The target is a four-helix bundle protein from Flavobacteriaceae.

Target sequence: MADFKTELKERMFQFAVDCGKLCNQFLEQRKYYTYCNQLIRSSASVGANYRAACRTKSDKDFINKLKIVEEEADESMYWIKILMAFTDEESENLKRLHTEANELLSITIASITTMRKRIDNK

Starting binder sequence: MPRRRRGSSSERRRFRRELDEILQASARFAAKNYMIIYEATERGSPDGEEAMRIYREFRRERRRGNIPRMRELLRRLNELMRRLERELRR

Co-folded model of the target and the binder:
Amino acid sequence: MADFKTELKERMFQFAVDCGKLCNQFLEQRKYYTYCNQLIRSSASVGANYRAACRTKSDKDFINKLKIVEEEADESMYWIKILMAFTDEESENLKRLHTEANELLSITIASITTMRKRIDNK
Amino acid sequence: MPRRRRGSSSERRRFRRELDEILQASARFAAKNYMIIYEATERGSPDGEEAMRIYREFRRERRRGNIPRMRELLRRLNELMRRLERELRR
């Protein structure tokens, strides 16, 4: 059970690494600089803010931190979508990362909803 | 450097279409079921722990692009989720 949060931390870490490795293939081209740098930042922030959420001491603070995770996952998904629109290079890897970002976003939204219900039922 | 596949253009188009389909199914599965699996594992459900194990394997095969295996694992996951939903209604 403690393994669930550990599992998600590792999953978000791997997501950031995968995004960074993919961006390295594009960063030699100036037209991708902004999108790649934004994706590198936002994808790393997903896991960093989830780790911060796991250190909170109240459900309300946990939800507030999860809202930041939600924003960074959504932003990551957007930058991946922009890269997909600009190039067919690495299209399968971009699609897989877009799906991973979407799943992390969905999981975060579901977690917020569950925690709100717990607060409301107290 | 990864080697390029030698498939024909129609094989590549079929692969891309199948990838799109399974990735959409993957996203729908996670949106609906991830928290159900989480709650089941918190309760110590053996089916919840099995679902998490299969989902982890599904994600590994997604990284490899192994669509046939992904389909099989998702089928097994959906079967487990029907049992888990009944279990958690109690």

All structures and binding effects described here are computed predictions, and none has been measured.

## Variant 1: Ala31 to Leu

Ala31, in the binder's first helix, just grazes the target's Ser106. Changing it to Leu is predicted to weaken binding, so the starting design remains the incumbent, the best design so far. Leucine makes fuller contact with Ser106, but its bulk may be hard to fit where the two helices run close together.

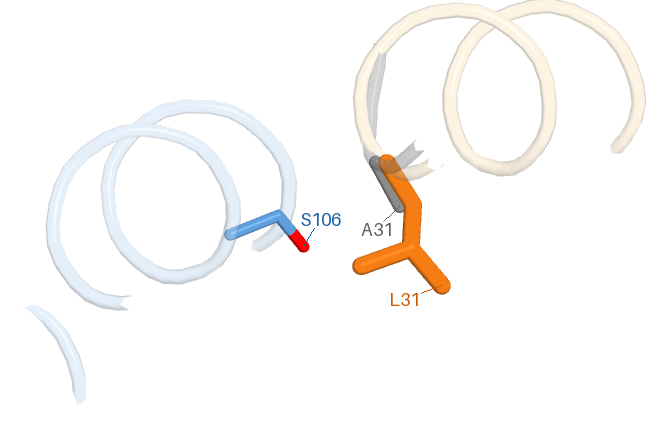
Ala31 to Leu beside Ser106, with the old side chain gray, the new one orange and the target's residues blue. Here and below, any dashes link polar atoms that lie close in one sampled model; the text counts only contacts that most of the models share.

## Variant 2: Arg16 to His

The binder's Arg16, earlier in the same helix, brushes the target's Glu92 and Lys95. With His here, computed binding goes up, and this variant becomes the incumbent. His16 hydrogen-bonds to Lys95, and the binder's Arg62 gains a backbone hydrogen bond to the target's Arg96. Replacing a positive side chain near a lysine with a mostly neutral one that can accept a hydrogen bond is a plausible source of the gain.

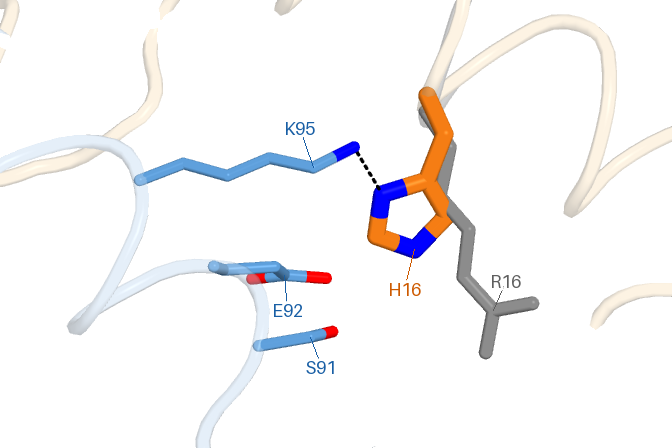
Arg16 to His, with the target's Ser91, Glu92 and Lys95.

## Variant 3: Leu23 to Ile

Leu23, in the first helix, rests against the target's Lys95 and Thr99. The change to its isomer Ile is predicted to be very harmful and is rejected. The model can no longer place the binder reliably, so there are no new contacts to interpret. Isoleucine branches next to the backbone, which may spoil a fit that depends on leucine's shape.

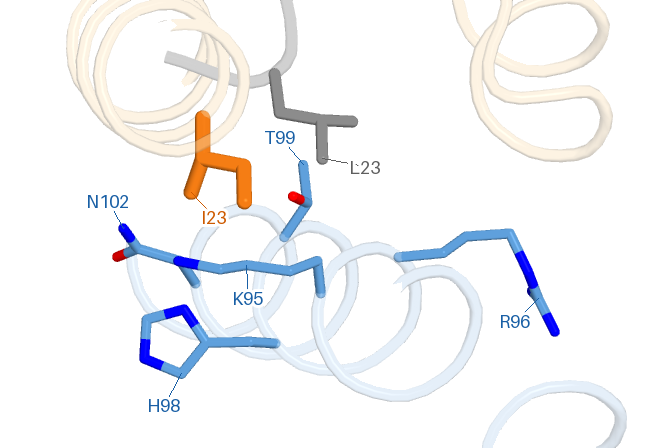
Leu23 to Ile, with the target's Lys95, Arg96, His98, Thr99 and Asn102.

## Variant 4: Arg62 to Leu

Arg62, in the binder's second helix, forms salt bridges with the target's Glu100 and Glu103 and a backbone hydrogen bond to Arg96, but lies near the target's positive Arg11. The change to Leu is predicted to be neutral, and the incumbent stays. Leu62 keeps the backbone bond and leans on Arg96, while the binder's Arg59 picks up a salt bridge with Glu100. These gains, with less repulsion from Arg11, may offset the lost bridges.

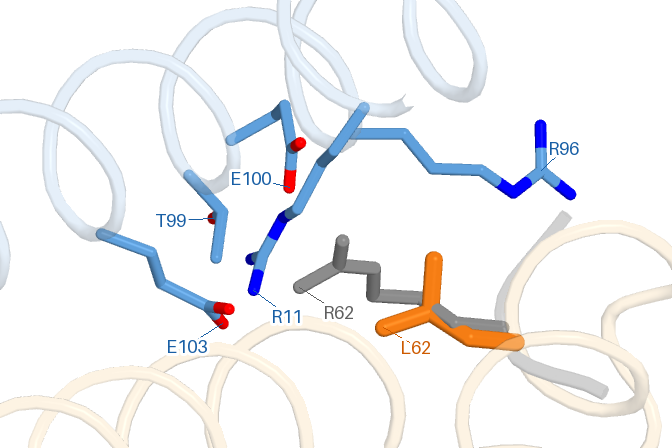
Arg62 to Leu, with the target's Arg11, Arg96, Thr99, Glu100 and Glu103.

## Variant 5: Ala27 to Gly

Ala27, in the first helix, makes light contact with the target's Asn102 and Glu103. With Gly in its place, the binder is less likely to bind, by the model, and the change is dropped. Gly27 makes a backbone hydrogen bond to Glu103, and contact with the target's Phe4 passes from the binder's Met52 to Met35. Losing the methyl group probably leaves a gap and makes the helix less stable.

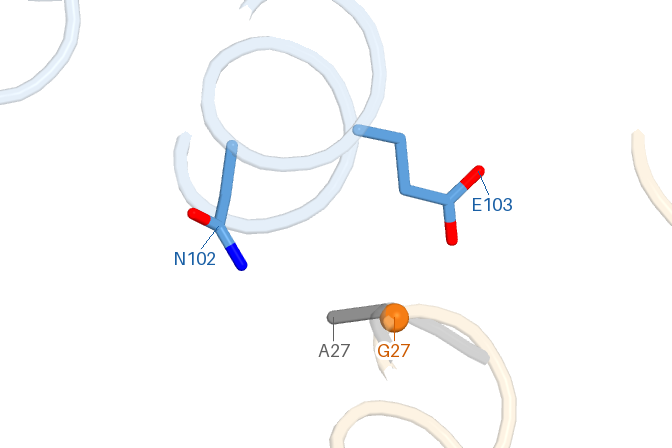
Ala27 to Gly, with the target's Asn102 and Glu103.

## Variant 6: Ala31 to Gly

In the incumbent, Ala31 lightly touches the target's Ser106 and Ala110. Trimming it to Gly is predicted to be deleterious, so alanine stays. Only a faint contact with Ser106 remains. Since Leu also fares worse, alanine may be about the right size here, and it favors a helix far more than glycine does.

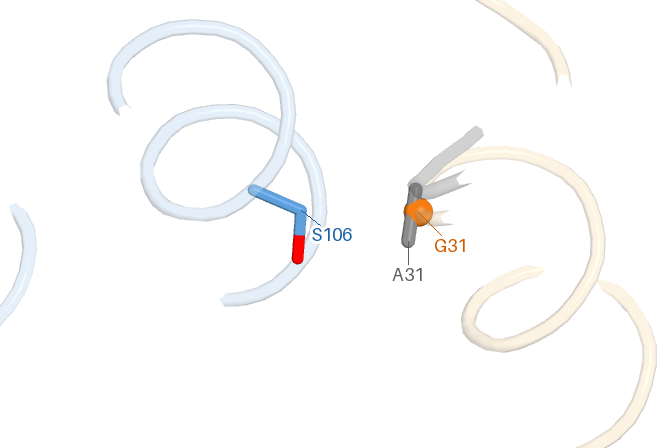
Ala31 to Gly, with the target's Ser106.

## Variant 7: Asp20 to Glu

Asp20, in the first helix, forms a salt bridge with the target's Lys95. When it is lengthened to Glu, computed binding goes down, and the incumbent is kept. Glu20 forms the same bridge, so the contacts do not explain the loss. The longer, more flexible side chain may cost more to hold in place.

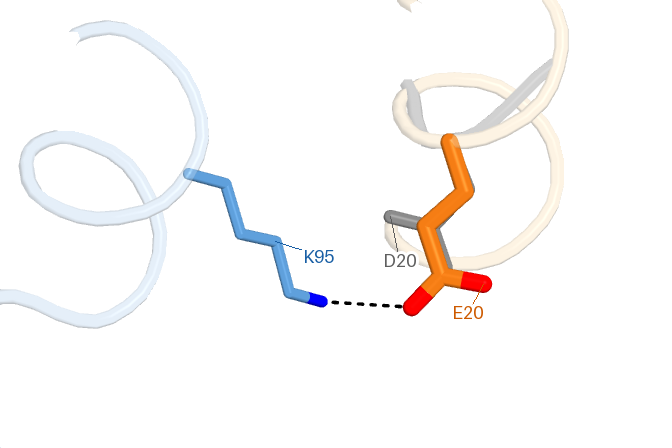
Asp20 to Glu, with the target's Lys95.

## Variant 8: Met35 to Gln

Met35, further along the first helix, lies across the target's Ala110, Ser111 and Thr114. The change to Gln is predicted to weaken binding greatly and is discarded. Gln35 hydrogen-bonds to Thr114 but gives up methionine's packing, and the binder's Arg62 loses its backbone bond to the target's Arg96. This patch of small residues seems to need a nonpolar cover, which a polar amide of similar length cannot supply.

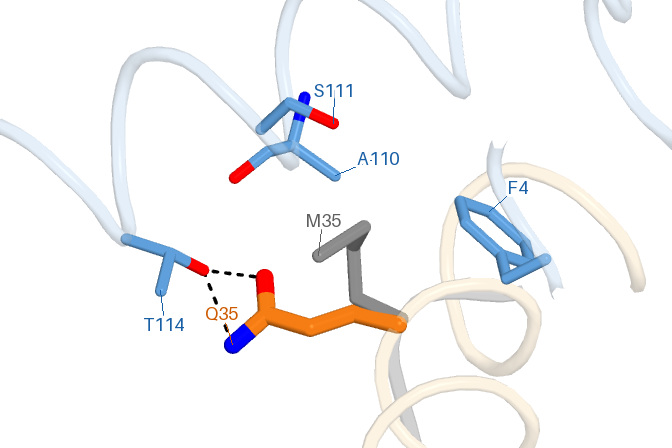
Met35 to Gln, with the target's Phe4, Ala110, Ser111 and Thr114.

## Variant 9: Ala31 to Asp

The binder's Ala31, still at the edge of contact with the target's Ser106 and Ala110, now becomes Asp. The change is predicted to be harmful and is not kept. Asp31 presses against Ser106 but finds no salt bridge to pay for partly burying its charge. Taken together, the Leu, Gly and Asp variants suggest a tight site suited to a small, uncharged, helix-friendly residue.

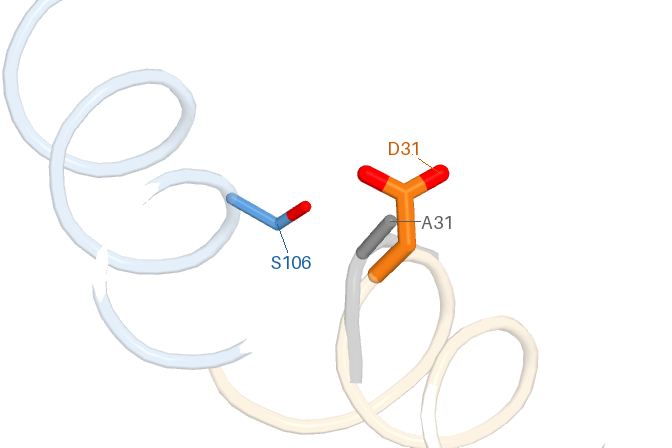
Ala31 to Asp, with the target's Ser106.

## Variant 10: Ala27 to Val

Here the binder's Ala27, which only skims the target's Asn102 and Glu103, becomes Val. This is predicted to strengthen binding, and the new incumbent carries both His16 and Val27. Valine sits firmly against the target's Thr99, Asn102 and Glu103. The trend from Gly through Ala to Val suggests a small hollow that the extra methyl groups fill, unlike the apparently tighter site one turn away at position 31.

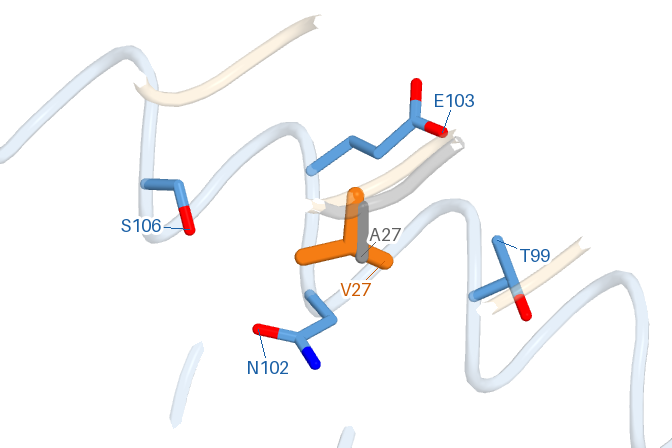
Ala27 to Val, with the target's Thr99, Asn102, Glu103 and Ser106.

## Variant 11: Met1 to Leu

Met1, at the binder's nonhelical N-terminus, has no lasting contact with the target. Changing it to Leu is predicted to be harmless but brings no gain, so the incumbent stands. Leu1 also stays clear of the interface, which probably explains why it makes so little difference.

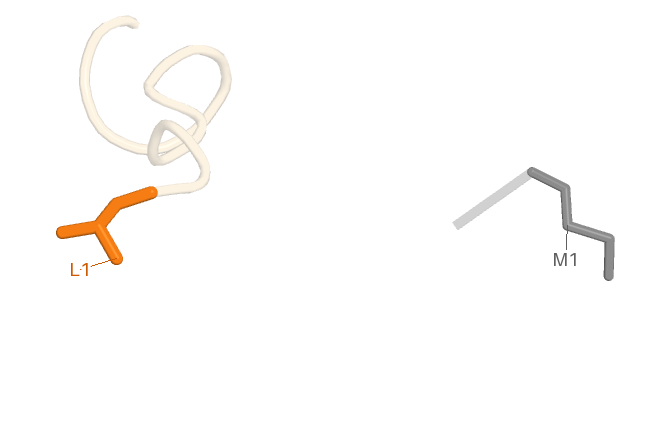
Met1 to Leu, with the old binder laid onto the new pose and no target residue near enough to draw.

## Variant 12: Arg62 to Thr

The binder's Arg62 now touches the target's Thr99, while still bridging to Glu100 and Glu103 and sitting near Arg11. With Thr here, computed binding is essentially unchanged, and Arg is retained. Thr62 loses both bridges and only grazes the target's Arg96. As with Leu, the result suggests that these bridges add little on balance, perhaps because repulsion from Arg11 cancels their benefit.

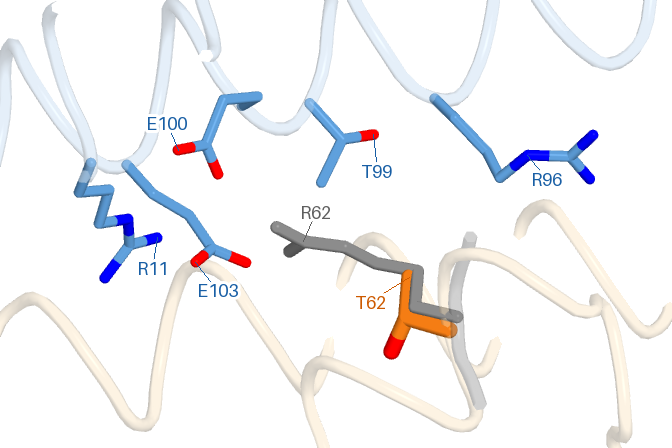
Arg62 to Thr, with the target's Arg11, Arg96, Thr99, Glu100 and Glu103.

## Variant 13: Ser26 to Tyr

Ser26, in the first helix, hydrogen-bonds to the target's Glu103. With Tyr here, the binder is far less likely to bind, by the model, and the incumbent is unchanged. No dependable bound arrangement emerges. Tyrosine also carries a hydroxyl, but at the far end of a large ring, which probably cannot fit where serine does.

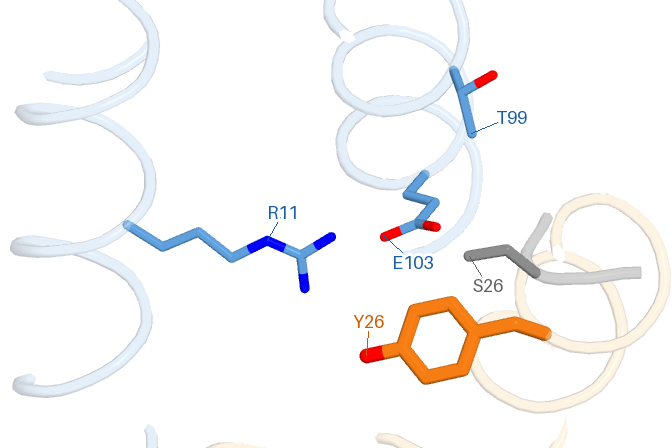
Ser26 to Tyr, with the target's Arg11, Thr99 and Glu103.

## Variant 14: Gly65 to Phe

Gly65, in the loop after the binder's second helix, makes only glancing contact with the target's Arg96. The change to Phe is predicted to be beneficial and joins His16 and Val27 in the incumbent. The ring lies against the target's Glu92, Asn93 and Arg96. The binder's His16 also settles against Glu92, and its Arg63 against Arg96, despite their shared charge in the latter pair. The gain probably comes from covering more surface, since even charged side chains offer carbon stems, and arginine pairs well with aromatic rings.

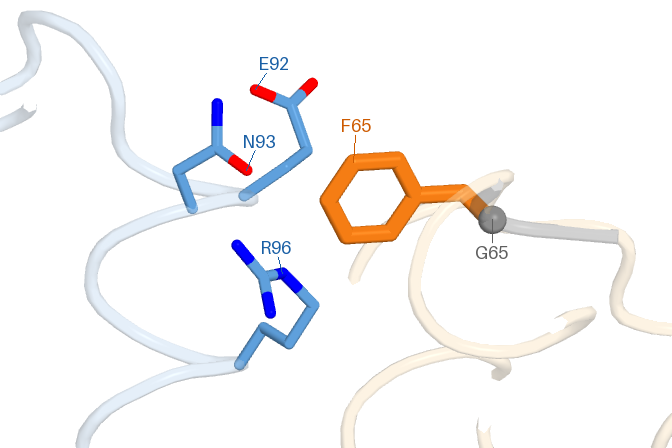
Gly65 to Phe, with the target's Glu92, Asn93 and Arg96.

## Variant 15: Met1 to Leu

The binder's Met1, still without a persistent target contact, is changed to Leu again, now with Phe65 present. The change is predicted to be neutral and is not carried forward. Leu1 again finds no partner, consistent with a terminus that takes no part in the interface.

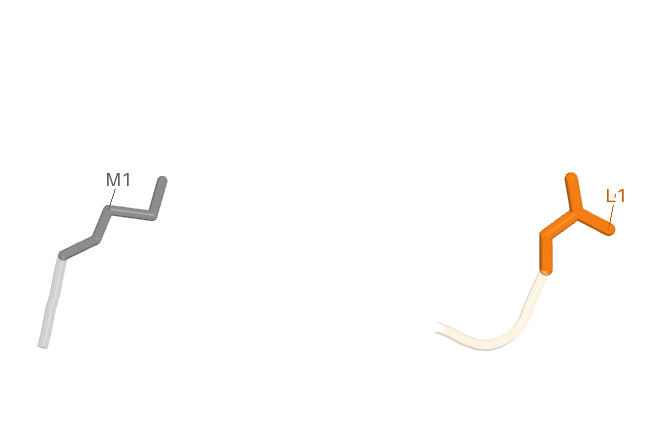
Met1 to Leu, with the old binder overlaid on the new pose and no target residue close enough to show.

## Variant 16: Met52 to Gln

Met52, in the binder's second helix, rests on the target's Phe4. With Gln here, computed binding stays about level, and the incumbent is retained. Gln52 keeps the Phe4 contact and adds a hydrogen bond to the target's Glu7. The binder's Ile37 also reaches Phe4, while its Arg56 stops nestling against Glu7. The same swap is costly at position 35, but here glutamine preserves the packing, and the gains and losses appear to balance.

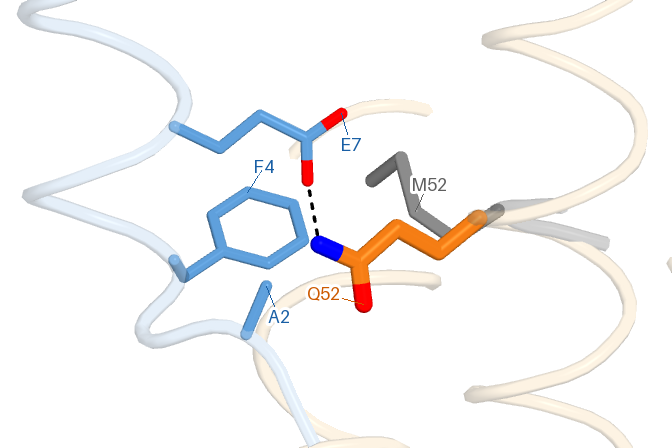
Met52 to Gln, with the target's Ala2, Phe4 and Glu7.

## The best design and what the target wants

The best design combines Arg16 to His, Ala27 to Val and Gly65 to Phe. It is predicted to bind far better than the starting design, and its interface is modelled with confidence.

Final binder sequence: MPRRRRGSSSERRRFHRELDEILQASVRFAAKNYMIIYEATERGSPDGEEAMRIYREFRRERRRFNIPRMRELLRRLNELMRRLERELRR

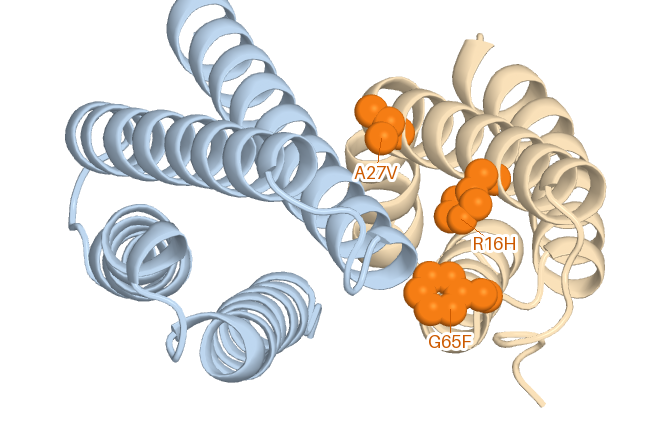
The whole final complex, with the target pale blue, the binder pale orange and the side chains that differ from the start as orange spheres.

The predictions favor a first helix closely fitted to the target's surface from Glu92 to Thr114. On the binder, that means a hydrogen-bonding His16 and a short, acidic Asp20 facing the target's Lys95, Leu23 against Lys95 and Thr99, and a small Ser26 bonding to Glu103. Further along, they favor a compact Val27 against Thr99, Asn102 and Glu103, a small Ala31 near Ser106, and a nonpolar Met35 over Ala110 and Ser111. In the binder's loop, they favor an aromatic Phe65 over the target's Glu92, Asn93 and Arg96.

The binder's Phe15, Leu19, Ala30, Tyr34, Tyr38, Tyr55, Arg56, Arg59 and Arg63 also contact the target, but no variant changes them, so their preferences are untested. Positions 1, 52 and 62 tolerate the substitutions tried.

The changes to avoid, by the model, are above all Ile at 23, a bulky ring at 26 and a polar amide at 35, followed by Glu at 20, Gly at 27, and Gly, Leu or Asp at 31. Overall, the predictions favor filling open space while preserving existing packing, and an added hydrogen bond does not reliably make up for packing that is lost.